The target is a bacterial class I SAM-dependent methyltransferase.

Target sequence: MSASPDNYRASYDRVAAEYARQFYDEMARKPFDRLMLDWLAARVADTGTICDMGCGPGQIARYLHDQGAAVGGIDFSGAMVQEAQRLHPTIPFQQGDMLALTGVASASFAGIAAFYSIIHIPRPRVVQALNELRRILLPGGALLLTFHIGTGIRQMAEWYGQPVDLDFLFFEREEMKGYLGAAGFMLDEVIERDPYVGVEVETRRAYIFGHKPADPVTEPGSLEDSDDTSG

Starting nanobody, numbered sequentially along the chain: QVQLVESGGGLVQPGGSLRLSCVDSRSISNVVIMNWYRQAPGKERELVAALNSRGITVYADSVKGRFTISRDNAKNTVYLQMRDLKPEDTAVYYCNLIEKGQYPNSPWGQGTQVTVSS

In silico complex, binder last:
């Protein structure tokens, strides 16, 4: 049975408390991820807030906050947001759907950390999700997108003793670069690593840094409209 | 224009050691990420080691336990100590220093060649 948006939300709602306990110390065991997040924070500097997109119980947002970044988080699961707020009360968290961030104004964030949040988005809708990420970024804003490298889909029906209905999509690096380009991102770095054995699910990992183009000379409907030629 | 200068490469036998240096005429006090990359002929540039301003280090799996990244702020220098060198370490090595707010245009140096052959 293919997962639906309500099934994804319900699945994560059921596991949120145990997920929060299991992942509370995640960043301590993953120095590569800490350094990638430090790199994102350096690119953003003091230009604004970083969004932890798909934040779960907030461990990534907390890491960024502890390093001095202005940060907030967004997750599709209300129960995850509640866990994040409970565990990290000084960080703002809100519920939102990466496919339609209607509660988030355009140009709200200087950076986005999307750590394994794209992996539940069906391939036909990935560009839609990435368009929303680009929309909420400031011009010149930075994206760090992470995912499992591969070609398949992994179905999970049980997690932490709870019934779930989750699809975990794998992407090839060139495939995701194509989606990011179609969504109007410029690509800066593509980095891969092997998994930390005994620490995480054993998949190869990709990290893509991209950015929203700076204003406005490159906007296709504003300054470069060829139909407005005057002699 | 002042740029990164990598040095310390050379020809070495398998099992040997080299220490690469990266000097930037800019002060490294504003550098938040210090990277070493390498590029072998016909391959993409790959991250070898990184160090942040708080002392967190990461290494490519192929070099873990053999290479050490470090810095000397007084000399404005970042180092890559390479031990137990193998033929597959043969590449041009580049350093890349990321300053706060320097995005996306961190400059690359010319690199330094490391050749490991018997």

All structures and outcomes here come from computation, and none is an experimental measurement.

## Step 1: positions 33 and 56

With I33→F in CDR1 and I56→V in CDR2, computed binding goes down sharply. In the starting design, I33 rests against target L35, D38 and W39, and I56 against target P31 and R34. The variant cannot be placed reliably on the target. The phenyl ring may crowd this helical surface, but the two substitutions are not separated. The starting design remains the baseline.

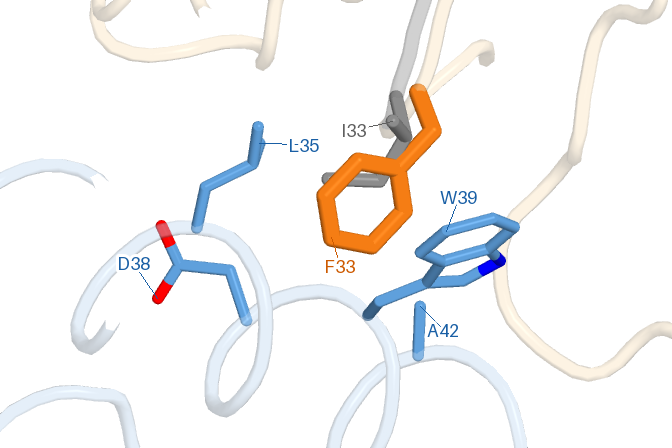
I33→F near target L35, D38, W39 and A42, with the old side chain gray, the new one orange and target residues blue. Each close-up shows one of several predicted models, with close polar atoms joined by dashes; the text goes by what most predictions agree on, which may be fewer bonds.

## Step 2: positions 102 and 103

Q102→S and Y103→W, both in CDR3, make computed binding go up. Q102 has no stable contact, whereas S102 grazes target R43. W103 keeps the tyrosine's packing against target R43 and H211 and its hydrogen bond to H211, and also reaches target D188. The broader ring may fit better than tyrosine, although the serine could equally be responsible. Both substitutions enter the baseline.

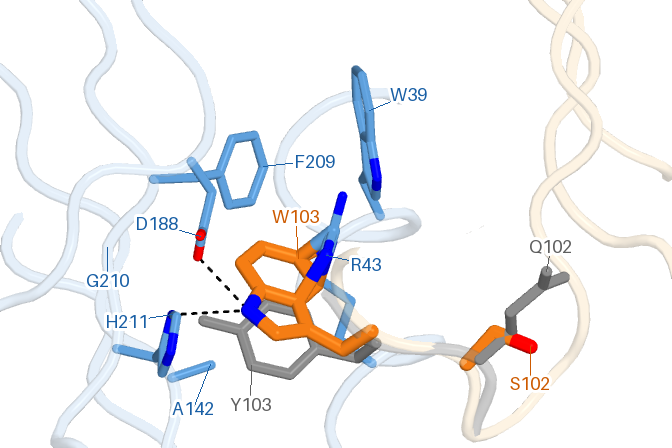
Y103→W and Q102→S, with target residues including R43, D188 and H211.

## Step 3: position 100

After K100→P in CDR3, computed binding goes down. The lysine lies against target A45, while proline only skims target A42 and A45. Elsewhere, binder N35 settles against target W39, and binder E44 comes near the like charge of target E174. Proline's short reach and constrained backbone may suit this loop poorly, and K100 is retained.

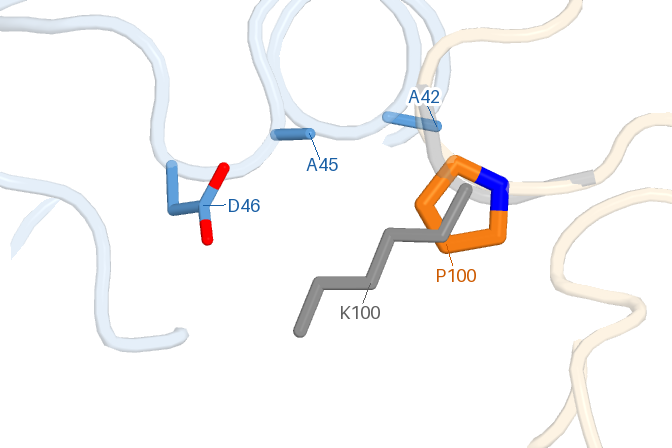
K100→P beside target A42, A45 and D46.

## Step 4: positions 50 and 58

The CDR2 pair A50→E and V58→T sends computed binding far down. In the baseline, both positions touch target L35, and V58 also meets target F32. No dependable arrangement emerges for the variant. A carboxylate and a hydroxyl are probably costly to bury against this nonpolar patch, though their individual effects are unknown. Neither is kept.

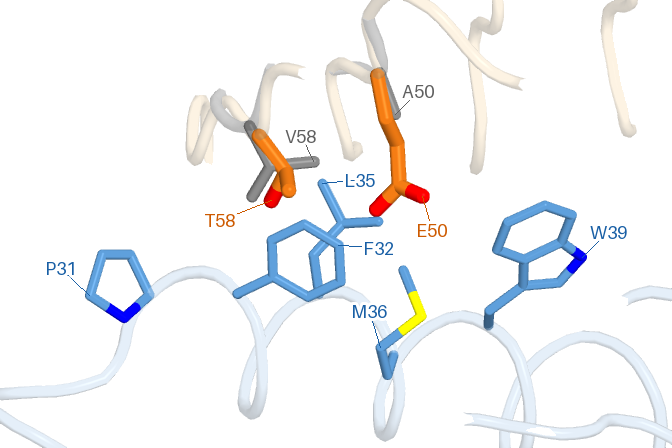
V58→T and A50→E, overlaid on the earlier design's pose, with target P31, F32, L35, M36 and W39.

## Step 5: positions 56 and 59

When I56→N is combined with Y59→K in CDR2, computed binding goes down steeply. Baseline I56 sits against target P31, R34 and L35, whereas Y59 only brushes target F32. The variant's position on the target is uncertain. Losing the more engaged, hydrophobic isoleucine is a plausible cause, but the new lysine may contribute. The baseline stands.

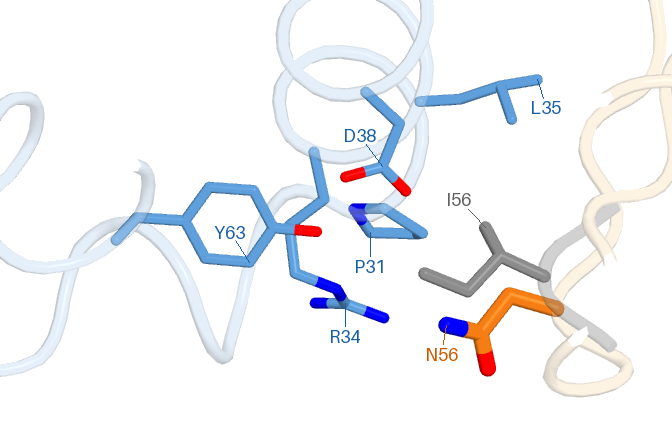
I56→N among target P31, R34, L35, D38 and Y63.

## Step 6: position 35

N35→S in CDR1 brings computed binding down. The asparagine makes marginal contact with target W39, and the shorter serine has no steady partner. Binder I56 also loses its packing against target P31, R34 and L35, while binder W103 gains target G140 and binder E44 nears target E174. These distant changes suggest that the small substitution shifts how the nanobody sits. N35 stays.

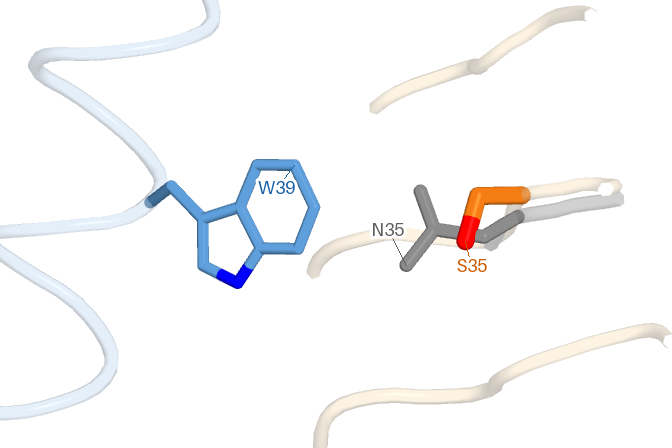
N35→S next to target W39.

## Step 7: positions 51 and 104

L51→N in CDR2 and P104→R in CDR3 leave computed binding essentially unchanged. Before and after, binder position 51 only grazes target L35, and position 104 only grazes target R43. Binder E44 again approaches target E174. Such light involvement may explain why large changes in chemistry are tolerated. The pair is not carried forward.

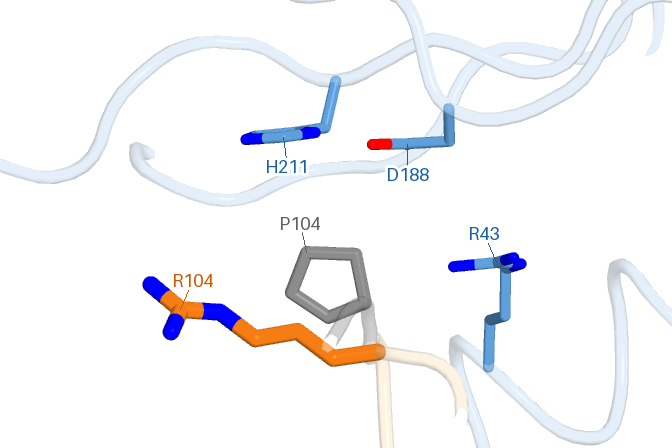
P104→R near target R43, D188 and H211.

## Step 8: position 56

With I56→L alone, computed binding goes up. Leucine meets the same target residues as isoleucine, P31, R34 and L35, and binder I98 loses its contact with target W39, so the contacts do not explain the gain. Moving the side-chain branch farther from the backbone may allow a more comfortable fit against the helix. L56 joins the baseline.

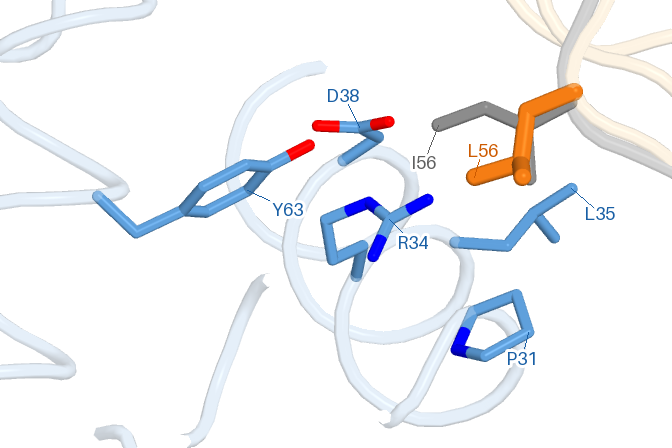
I56→L among target P31, R34, L35, D38 and Y63.

## Step 9: position 54

R54→Y in CDR2 drives computed binding down by a large margin. The arginine forms a salt bridge with target D38 and hydrogen bonds with target Y63 and Q67, and the variant has no trustworthy placement. Tyrosine lacks both the positive charge and the flexible array of hydrogen-bond donors, so it probably cannot sustain this polar network. R54 is retained.

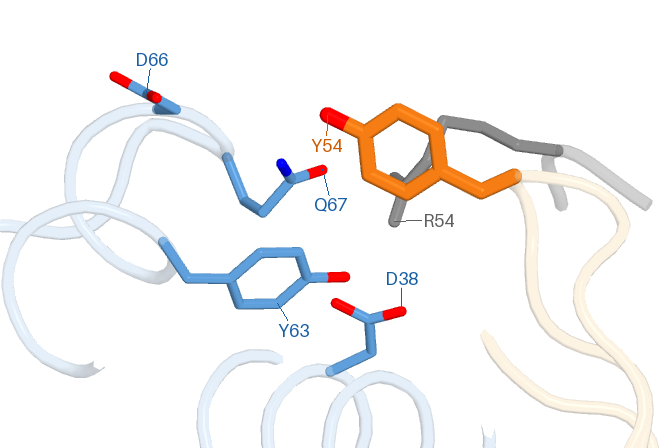
R54→Y, overlaid on the earlier design's pose, with target D38, Y63, D66 and Q67.

## Step 10: positions 33 and 56

On introducing I33→H and L56→F, computed binding goes down sharply. Baseline I33 lies against target D38 and W39, and L56 against target P31, R34 and L35. The new complex is too uncertain for its contacts to be read. Each substitution puts a rigid, flat ring where an aliphatic side chain fits, and either could disturb the packing. Both are discarded.

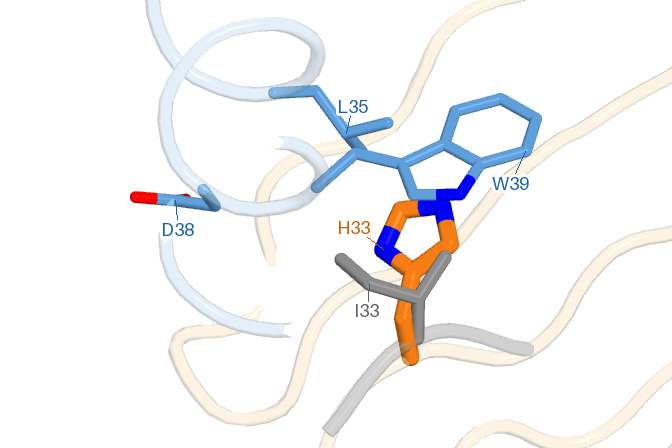
I33→H, overlaid on the earlier design's pose, with target L35, D38 and W39.

## Step 11: positions 35 and 100

Together, N35→W and K100→M take computed binding far down. In the current baseline, N35 nestles against target W39 and K100 against target A45. The variant finds no well-defined orientation. Tryptophan may be too large for the space beside target W39, but methionine also removes a charge, and the effects cannot be separated. The baseline is unchanged.

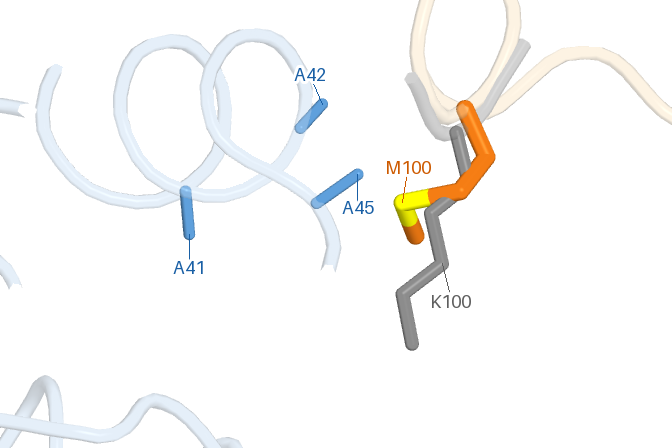
K100→M beside target A41, A42 and A45.

## Step 12: position 58

Following V58→A, computed binding goes down steeply. Valine contacts target F32 and L35, whereas alanine contacts target P31 and L35 and no longer covers F32. Binder L56 loses target P31, and binder D61 loses its hydrogen bond to the backbone of target D194, although binder I98 regains target W39. Valine's methyl groups appear to fill the nonpolar patch and help seat the surrounding interface. V58 stays.

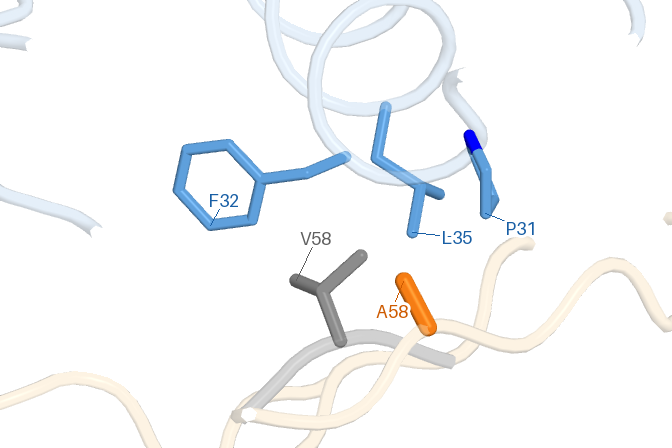
V58→A against target P31, F32 and L35.

## Step 13: positions 33 and 51

I33→W with L51→W pushes computed binding far down. Baseline I33 fits against target D38 and W39, while L51 has only glancing contact with target L35. No reliable complex is obtained. Excess bulk at binder position 33 would agree with the earlier ring substitutions there, though a tryptophan at 51 could also distort CDR2. Neither is adopted.

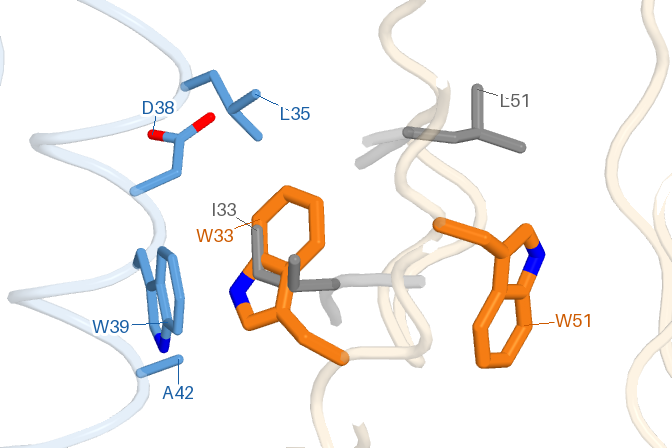
I33→W and L51→W near target L35, D38, W39 and A42.

## Step 14: position 33

With I33→Y as the only substitution, computed binding goes down sharply. Isoleucine's fit against target D38 and W39 gives way to a complex with no credible geometry. This step isolates position 33 and shows that a tyrosine there is enough to cause a large loss. The likely reason is that the site accommodates a compact aliphatic group but not a ring. I33 is retained.

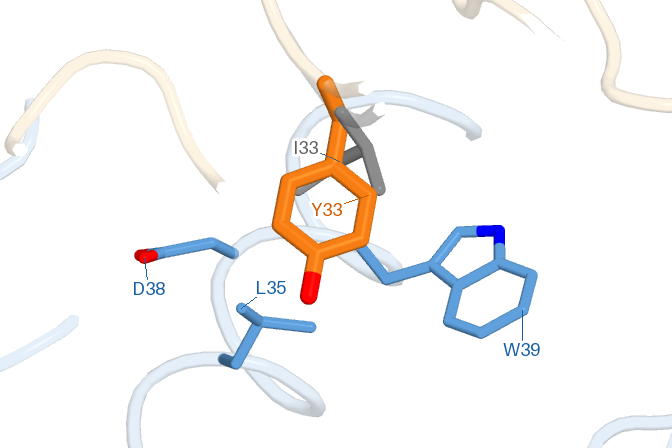
I33→Y, overlaid on the earlier design's pose, with target L35, D38 and W39.

## Step 15: positions 33 and 35

The CDR1 substitutions I33→W and N35→Y send computed binding steeply down. Both original side chains lean on target W39, and I33 also meets target D38. The variant cannot be positioned with confidence. Two large aromatic groups probably overfill the space around the target's own tryptophan, and the baseline stands.

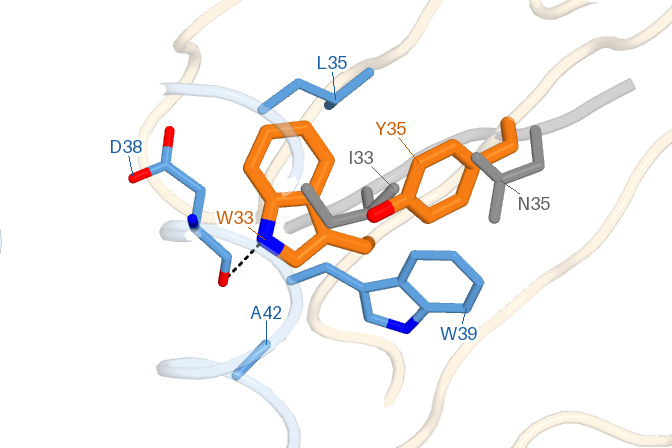
I33→W and N35→Y near target L35, D38, W39 and A42.

## Step 16: positions 56 and 102

When L56→M accompanies S102→E, computed binding goes down a long way. Baseline L56 covers target P31, R34 and L35, and S102 lightly touches target R43. The variant has no reliable placement, so nothing indicates that glutamate pairs with that arginine. Either the flexible, unbranched methionine or the added negative charge could be responsible. Neither is kept.

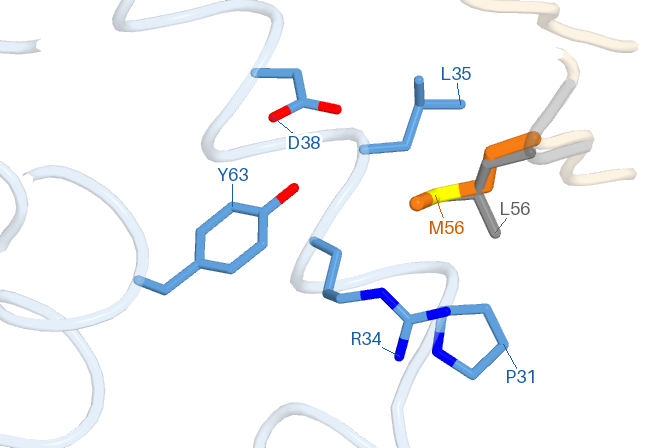
L56→M among target P31, R34, L35, D38 and Y63.

## Step 17: position 103

W103→R in CDR3 makes computed binding go up. Tryptophan lies against target R43, D188 and H211, whereas arginine holds no stable contact. Instead, binder P104 settles onto target R43 and binder I98 onto target W39. The benefit therefore seems indirect, with removal of the ring perhaps letting the rest of the loop sit closer. R103 enters the baseline.

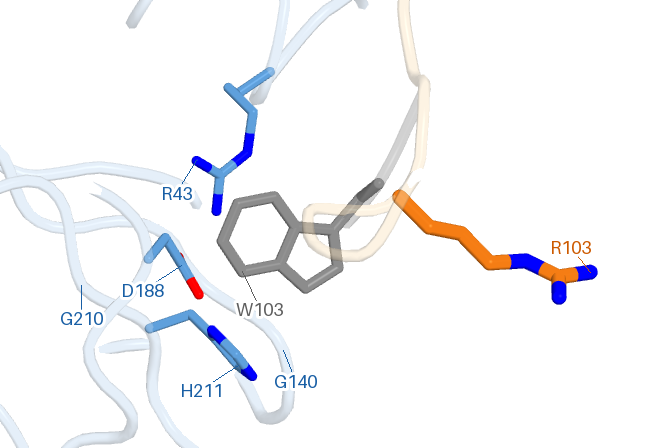
W103→R near target R43, G140, D188, G210 and H211.

## Final design and target preferences

The best design overall carries I56→L, Q102→S and Y103→R, and its computed binding is far above that of the starting nanobody.

Final sequence: QVQLVESGGGLVQPGGSLRLSCVDSRSISNVVIMNWYRQAPGKERELVAALNSRGLTVYADSVKGRFTISRDNAKNTVYLQMRDLKPEDTAVYYCNLIEKGSRPNSPWGQGTQVTVSS

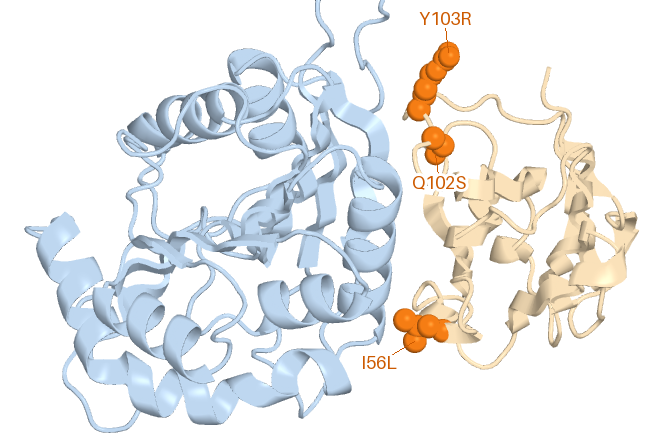
The whole final complex, with the target pale blue, the binder pale orange and side chains that differ from the start as orange spheres.

The predictions favor compact nonpolar side chains against the helical surface formed by target P31, F32, L35 and W39. Binder I33, A50, L56 and V58 cover this patch. Single substitutions support isoleucine over tyrosine at 33, leucine over isoleucine at 56, and valine over alanine at 58. Beside the patch, they favor arginine at binder position 54, which pairs with target D38 and hydrogen-bonds to target Q67, and asparagine at 35, against target W39.

In CDR3, the favored arrangement places binder I98 on target W39, K100 on target A45, and P104 on target R43, D188 and H211, with a backbone hydrogen bond from binder G101 to target A42. Position 103 needs neither a ring nor a direct contact. Other modelled contacts are untested by substitution, including binder N52 with target D38 and framework Y37, E44, L47 and D61 with target E189, R173, I191 and D194, respectively.

The predictions disfavor a ring at binder position 33, tyrosine at 54, shorter side chains at 35 or 58, and proline at 100. Less directly, since the evidence comes from paired substitutions, they also argue against bulky aromatics at 35 and polar or charged groups at 50, 56 and 58.